Reshaping a minibinder for ribosomal protein bS6

The starting design is an 87-residue minibinder that rests two helices and a short strand against small ribosomal subunit protein bS6 from Anaerolineae.

Target sequence: MRTYELTFIVATDVNEEELNGVVSQVQGWVEESSGKVVKTDHWGRRRLAYSIAEFNEGHYVSLDCELEQKALPELERNLKLAAHMLRYLLIRVGE

Starting binder sequence: GIDIDDVDVENMDDDEMIEVAKQLLKQLKKKYKGKKLTNRIVPRFPKNGIEITKPNPTEDDILMKLRVILYRKKKEKKEKKEKKKQQ

Here is the predicted structure of the unmutated complex.
Amino acid sequence: MRTYELTFIVATDVNEEELNGVVSQVQGWVEESSGKVVKTDHWGRRRLAYSIAEFNEGHYVSLDCELEQKALPELERNLKLAAHMLRYLLIRVGE
Amino acid sequence: GIDIDDVDVENMDDDEMIEVAKQLLKQLKKKYKGKKLTNRIVPRFPKNGIEITKPNPTEDDILMKLRVILYRKKKEKKEKKEKKKQQ
Repeated sequence: MRTYELTFIVATDVNEEELNGVVSQVQGWVEESSGKVVKTDHWGRRRLAYSIAEFNEGHYVSLDCELEQKALPELERNLKLAAHMLRYLLIRVGE
Repeated sequence: GIDIDDVDVENMDDDEMIEVAKQLLKQLKKKYKGKKLTNRIVPRFPKNGIEITKPNPTEDDILMKLRVILYRKKKEKKEKKEKKKQQ
């Protein structure tokens, strides 16, 4: 079990309910992988450093998670296929 | 060059933070010219190593990590300032 920070960017063509649905779905994938979501941080709507598809902005969200390393492949598979997901980054924190 | 620990993020907007992140990426590329940027080369935030889970991150992955670092730095500074006001 290790600490990870998962930051993801949701497309801005979604409404608040759809955004919250995406966030809940990602949280659910962490928990389905026998992980724990410790903290959720909504950054808000932020400019992208470079456009992705036709979007110049995105909804940035970070999760602080506890996960087993063996759970990461399936979590990343789900993230890669997620609707409304522009980009994600999974970072291992500390030891 | 820019040292990420010395960046004054308190009053930066998104555009400024994006440009600083781009400058830091440019410095990393210059420092490690001819070498692949690995998940262990990217600068650490002040306590412990922060490691991208991909062994061969793209430049966009590294740029995103740098933005995360700057965002966290600004947020921690804001939280520290709010605590002082409540004393």

The binder's first helix lies along the target's R46, R47, A49 and Y50. Its strand and the adjoining loops, residues 49 to 53, form backbone hydrogen bonds with target L90, R92 and G94. Its third helix crosses the target's sheet, setting M64 and V68 on a largely nonpolar patch ringed by salt bridges. All structures and binding changes here are computed predictions, unconfirmed by measurement.

Binder D14 forms a salt bridge with target R46, and binder I52 rests on target L89. How does D14K+I52A stack up against the starting design? Far behind in predicted binding. The candidate has no reliable pose, so its contacts are unknown. Charge repulsion and lost nonpolar packing are both plausible causes.

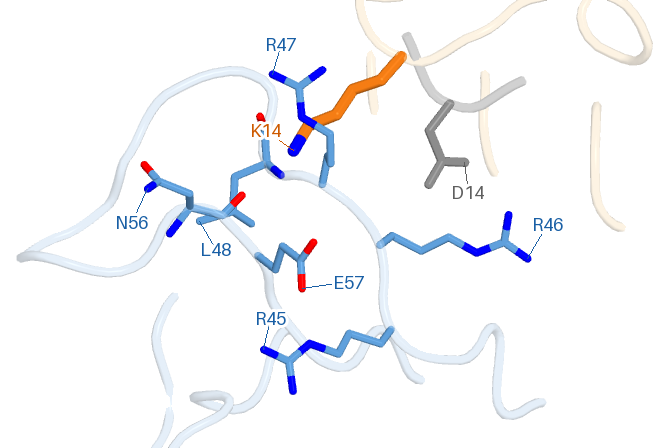
D14K laid onto the earlier pose, with the old side chain gray, the new one orange and target residues, including R46 and R47, blue. In every panel, a dashed line is a polar contact in that particular model; the text goes by what most predictions agree on, which may be fewer bonds.

Binder I18 lies against target R47 and A49, and binder D61 against target L89. Is I18R+D61S likely to harm binding? Yes, a large loss is predicted. R18 keeps both neighbors but brings a positive charge close to R47, while S61 makes no lasting contact. The bridge from binder D15 to R47 also disappears. Repulsion may be responsible, though either swap could contribute.

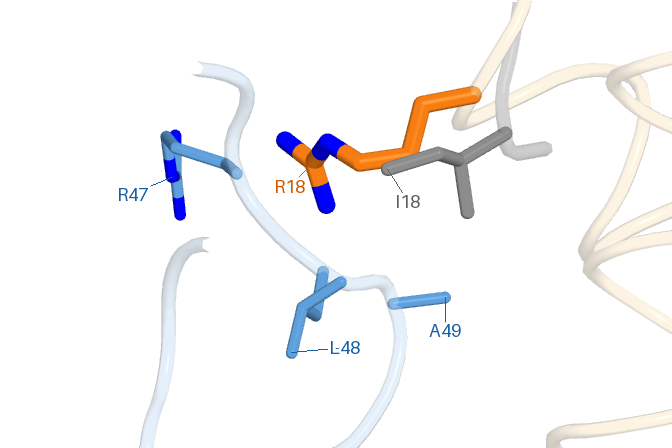
I18R beside target R47, L48 and A49.

Binder D15 touches target R47 and pairs with its charge. Would D15E improve affinity? No, predicted affinity stays flat. The longer glutamate loses the packing but keeps the salt bridge, which suggests that either acid serves here.

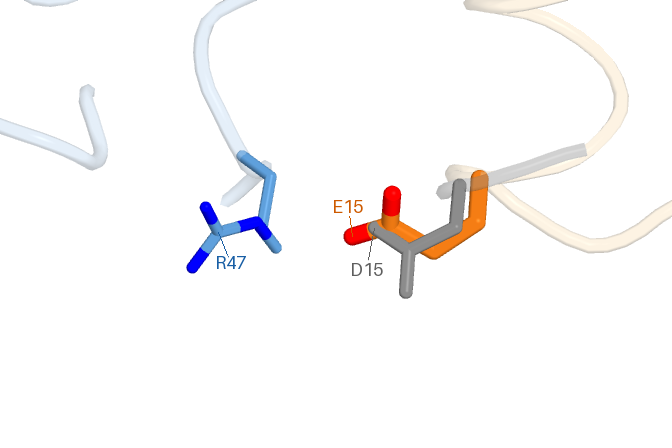
D15E beside target R47.

Binder E51 holds target R92 through a backbone hydrogen bond and a salt bridge, while binder K75 pairs with target D41. What is the likely effect of E51Y+K75R? No real change is predicted. Y51 keeps the backbone bond, lies against target R92 and E95, and bonds to E95's backbone. R75 still pairs with D41 but sits near the target's positive K39. Gains and losses may cancel.

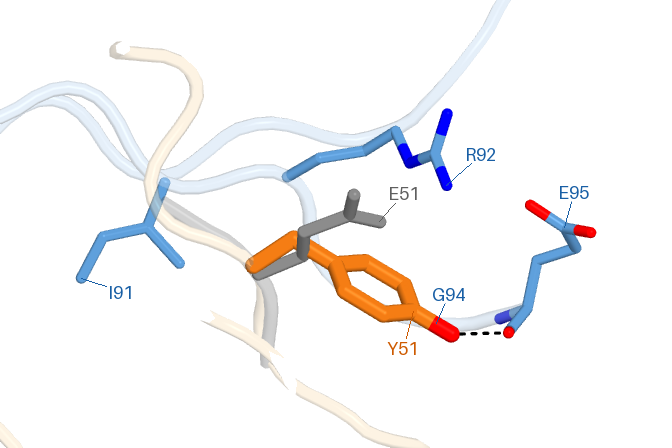
E51Y with target I91, R92, G94 and E95.

Suppose I18L+E51A goes in, changing the isoleucine on target R47 and A49 and the glutamate paired with target R92. What happens to binding? It is predicted to stay put. L18 touches only A49, and A51 loses the salt bridge but retains the backbone bond. Position 51 seems to depend little on its side chain's charge.

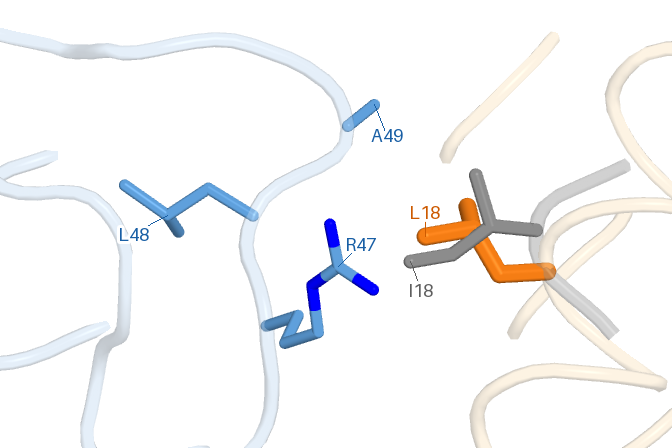
I18L near target R47, L48 and A49.

Binder K22 leans on target A49 and Y50, and binder M64 nestles among target T7, I9, R87, Y88 and L89. Would K22I+M64F make a stronger or weaker candidate? Much weaker, by prediction. I22 has no stable contact. F64 keeps methionine's neighbors and adds target Y60, but binder D60 loses its bridge to R87. The rigid ring may fit less well than flexible methionine, although the two swaps cannot be separated.

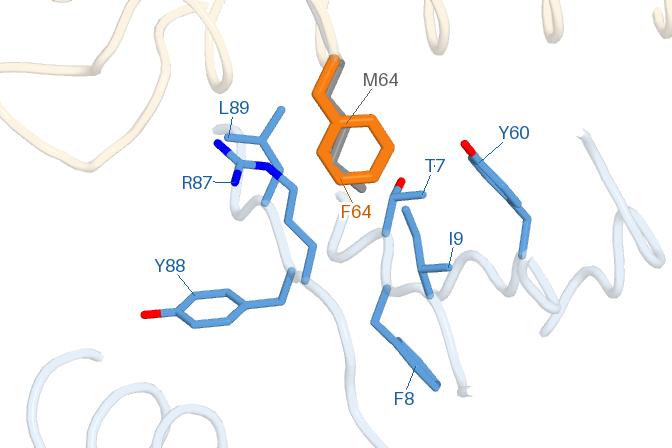
M64F among target T7, I9, Y60, R87, Y88 and L89.

Binder R72 bridges two target acids, E5 and D64. How does R72K compare with the best design so far, still the starting one? Roughly level in modelled binding. Lysine pairs only with E5, so the bridge to D64 appears dispensable.

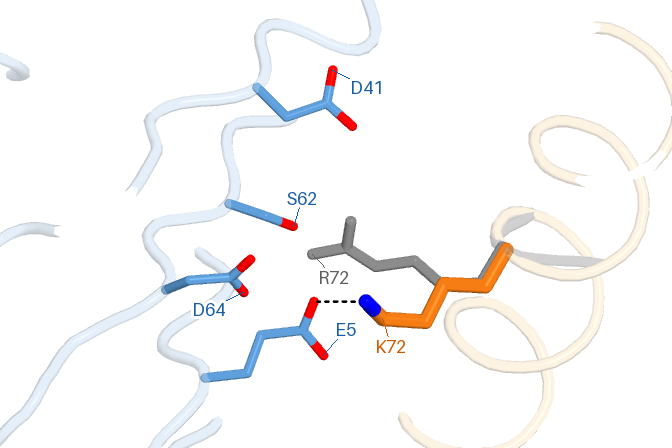
R72K with target E5, D41, S62 and D64.

Binder K80, far along the third helix, has no regular partner on the target. Is K80E likely to hurt? No, it is predicted to be neutral. E80 also stays clear, which probably explains why reversing the charge matters little. The backbone bond from binder G49 to target G94 drops out at no apparent cost.

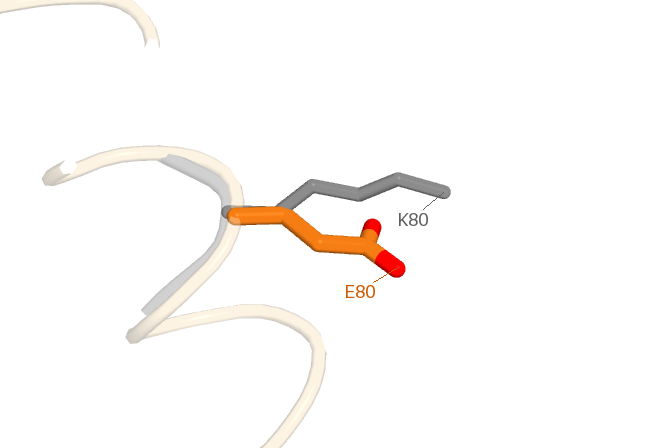
K80E, with no target residue close enough to draw.

Binder I18 covers target R47 and A49, and binder I52 covers target L89. Would I18L+I52V mature affinity? No, computed affinity holds steady. L18 retains A49 and V52 still reaches L89, while binder D60 trades target R87 for a hydrogen bond to target Y50. Both swapped positions seem to accept a similar nonpolar side chain.

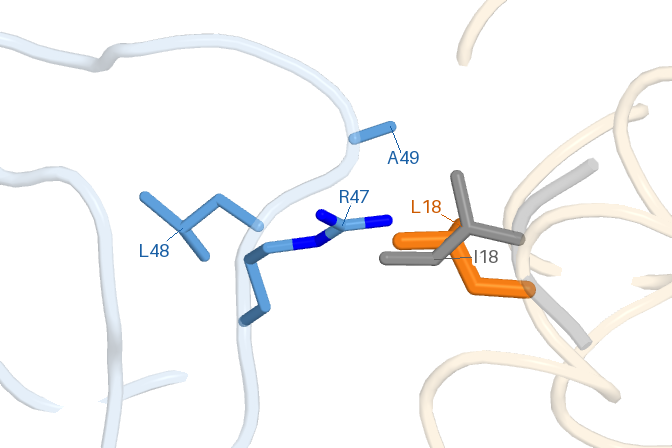
I18L alongside target R47, L48 and A49.

In the binder's strand, I50 sits against target I91. What should we expect from I50V? Essentially the same predicted binding. Valine is one carbon smaller but still touches I91, and that is apparently enough.

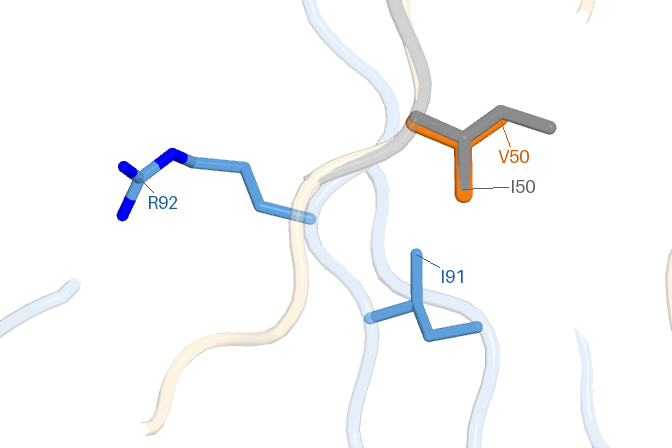
I50V beside target I91 and R92.

Binder P43 lies in the second helix and makes no sustained contact with the target. What happens with P43S? Predicted binding increases, and this becomes the best design so far. S43 makes no lasting contact either, though binder D14 now packs against target R46 and bonds to the backbone of target R47. Removing a rigid proline may let the binder settle differently, but the contacts offer no direct explanation.

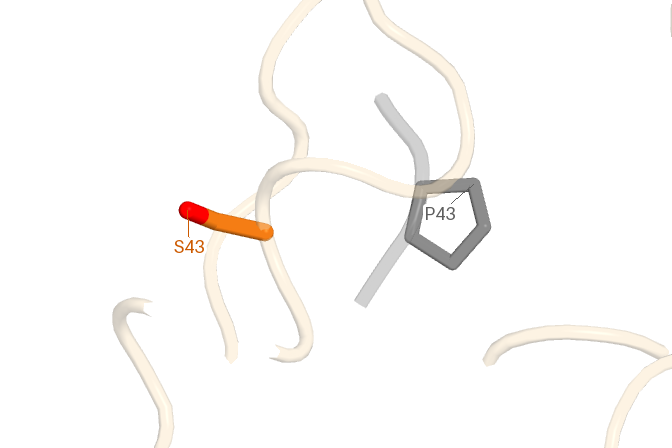
P43S, with the old binder laid onto the new pose and no target residue close enough to draw.

With S43 carried forward, binder D14 has both its salt bridge to target R46 and that bond to the R47 backbone. Would D14Y be stronger or weaker? Neither, as the prediction is about the same. Tyrosine gives up both polar interactions but still lies against R46. Its ring may compensate by covering the flat end of the arginine.

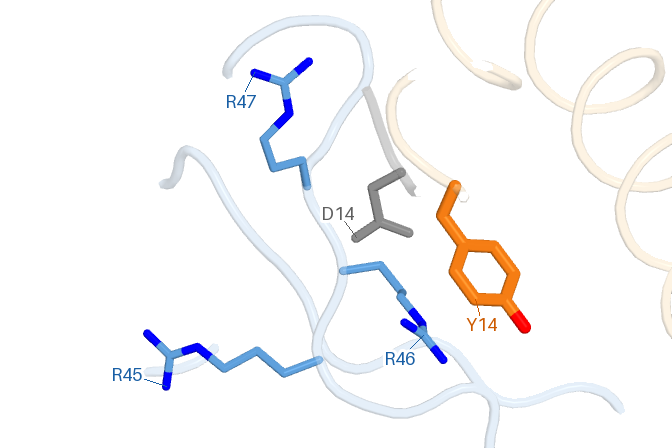
D14Y with target R45, R46 and R47.

D14L+E51P replaces the same aspartate at target R46 and R47, along with the glutamate bonded to target R92. Where does it stand against the best design so far? Behind it in predicted binding. L14 touches target W43, R46 and Y60, while P51 loses R92 and only grazes target L90. Proline has no backbone NH to donate, so disrupted strand pairing is a likely cause, though the leucine may contribute.

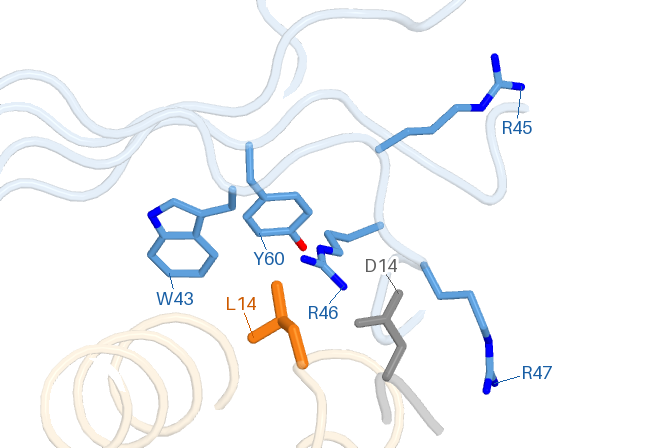
D14L among target W43, R46, R47 and Y60.

Binder I18 contacts target R47 and A49, and binder K75 pairs with target D41 near the like-charged K39. Is I18V+K75Q likely to be harmful? No, it is expected to be neutral. V18 keeps both contacts, Q75 lets go of the target, and binder E19 gains a bridge to R47. The D41 pairing may be worth little with K39 so close.

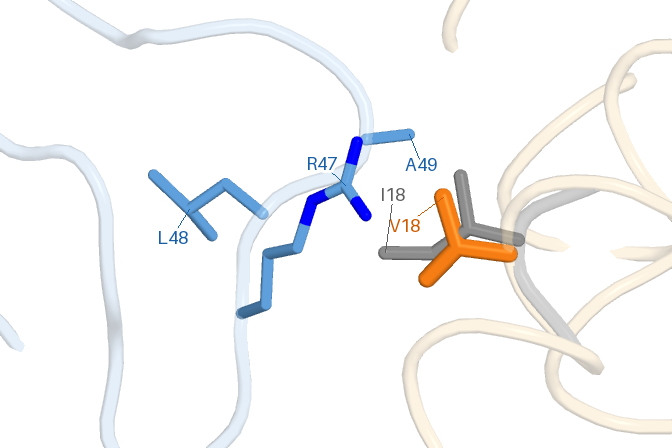
I18V beside target R47, L48 and A49.

Binder E51 pairs with target R92, while binder T53 touches target Y4, L90 and R92 and bonds to the L90 backbone. Would E51Y+T53V count as affinity-maturing? Yes, predicted affinity rises, and both swaps are kept. Y51 lies against R92, V53 meets target Y4, L72, L90 and I91, and both retain their backbone pairing. Valine has a methyl in place of threonine's hydroxyl, which may suit this nonpolar corner. E51Y changed little in its earlier pairing, hinting at a role for valine, but neither swap is isolated.

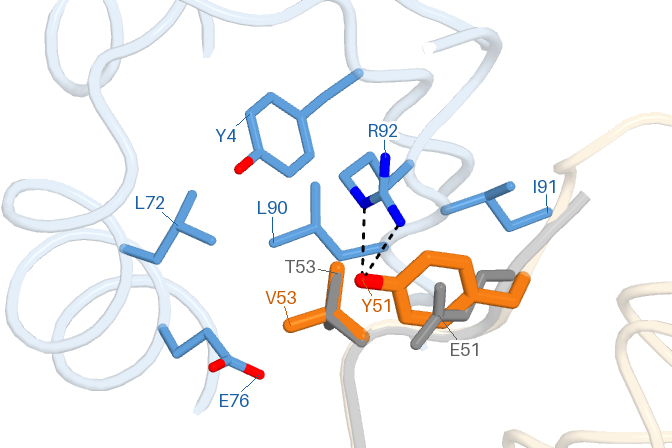
T53V and E51Y with target Y4, L72, E76, L90, I91 and R92.

Binder I50 rests on target I91, and binder R72 bridges target E5 and D64. What is I50L+R72W likely to do? Little, according to the prediction. L50 adds contact with target V93, while W72 replaces the salt bridges with packing and a hydrogen bond to E5. The swaps may offset each other, or both may be mild.

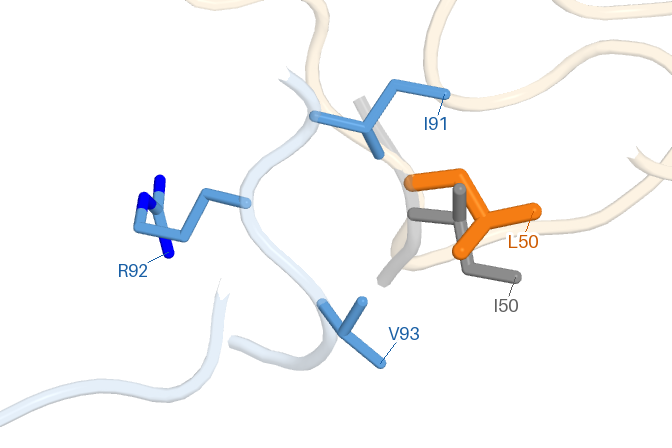
I50L near target I91, R92 and V93.

Binder I52 sits on target L89, while binder K65 only brushes target L89 and I91. What happens if I52N+K65R goes in? Predicted binding decreases. R65 packs against both residues and pairs with target E5, but N52 loses its hold on L89, and binder V53 loses target L72 and its backbone bond to L90. A polar residue at 52 probably loosens the strand by more than the arginine can repay.

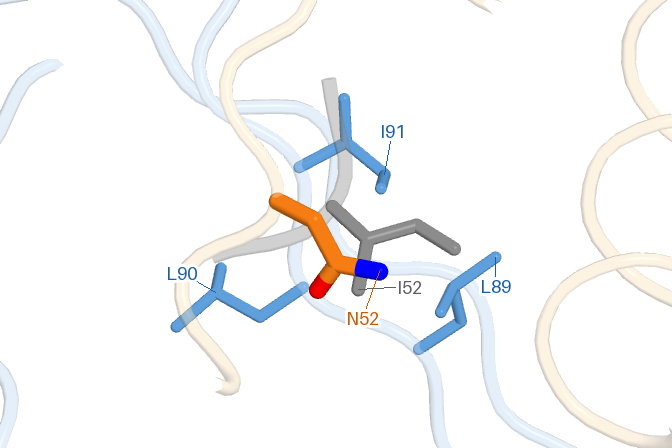
I52N beside target L89, L90 and I91.

Binder I50 touches target I91, and binder D60 packs and forms a salt bridge with target R87. Is I50Y+D60E a stronger or weaker candidate? Stronger in the model, so both swaps are carried forward. The new tyrosine spans target I91 and V93, while E60 stays against R87 without the salt bridge. The broad ring may help, but leucine also reached V93 in a candidate that gained nothing, so the contacts leave the cause unsettled.

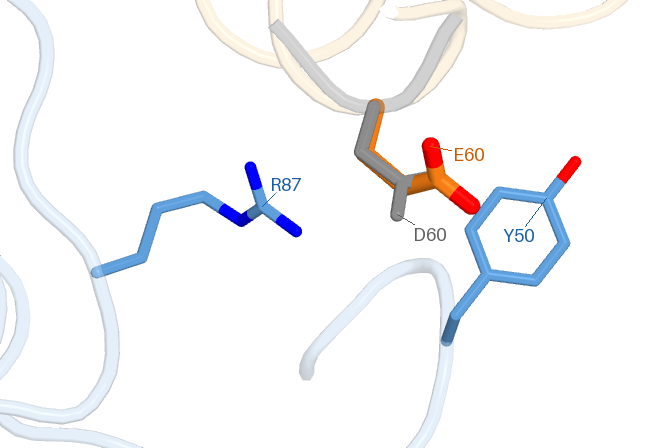
D60E with target Y50 and R87.

Binder Y51 lies along target R92, and binder V68 touches target T7 and W43. How does Y51E+V68T measure up to the best design so far? About level in predicted binding, and it is not adopted. E51 keeps the backbone bond and regains the salt bridge, while T68 retains only W43. This fits the idea that several side chains work at 51.

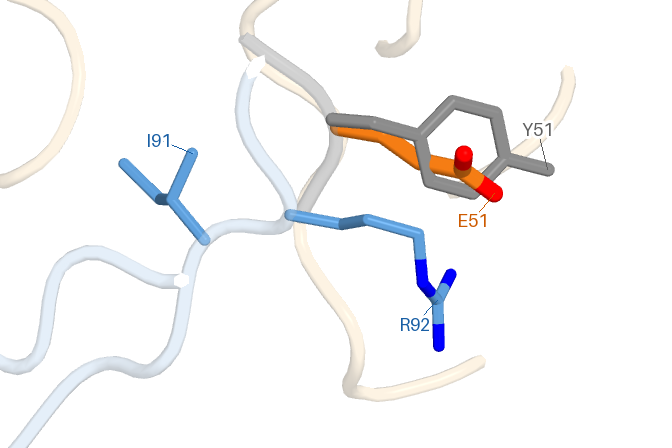
Y51E beside target I91 and R92.

The best design overall carries P43S+I50Y+E51Y+T53V+D60E and is predicted to bind far better than the start, with a confidently modelled interface.

Final binder sequence: GIDIDDVDVENMDDDEMIEVAKQLLKQLKKKYKGKKLTNRIVSRFPKNGYYIVKPNPTEEDILMKLRVILYRKKKEKKEKKEKKKQQ

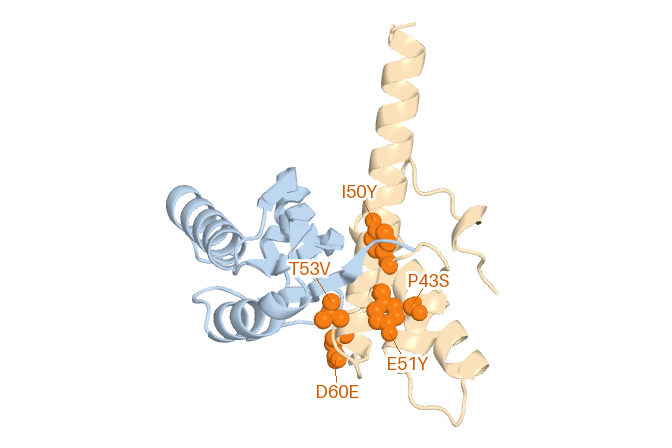
The whole final complex, with the target pale blue, the binder pale orange and side chains that differ from the start as orange spheres.

The predictions favor a binder whose strand stays paired with the backbone of target L90 and R92 and covers the nonpolar surface nearby. That means isoleucine or valine at binder position 52 and an aliphatic or aromatic residue at 50. Position 51 accepts glutamate, alanine or tyrosine, all of which preserve its backbone bond. Binder V53 with Y51, and binder Y50 with E60, are favored as pairs. Serine at 43 helps on its own, despite lying outside the contact surface.

On the binder's helices, the favored pattern is a modest nonpolar residue at 18, an acid at 15 facing target R47, and methionine at 64 on the target's sheet. Binder R67 and Y71 supply hydrogen bonds in both the starting and final models, though neither is tested. Positions 14, 72 and 75 appear able to give up their salt bridges.

The things to avoid are inferred from paired swaps, so each remains a suspect: positive charge at binder 14 or 18 beside the target's arginines, proline at 51, alanine or asparagine at 52, and phenylalanine at 64 together with isoleucine at 22. Above all, the predictions favor keeping the strand paired and its nonpolar side chains against the target.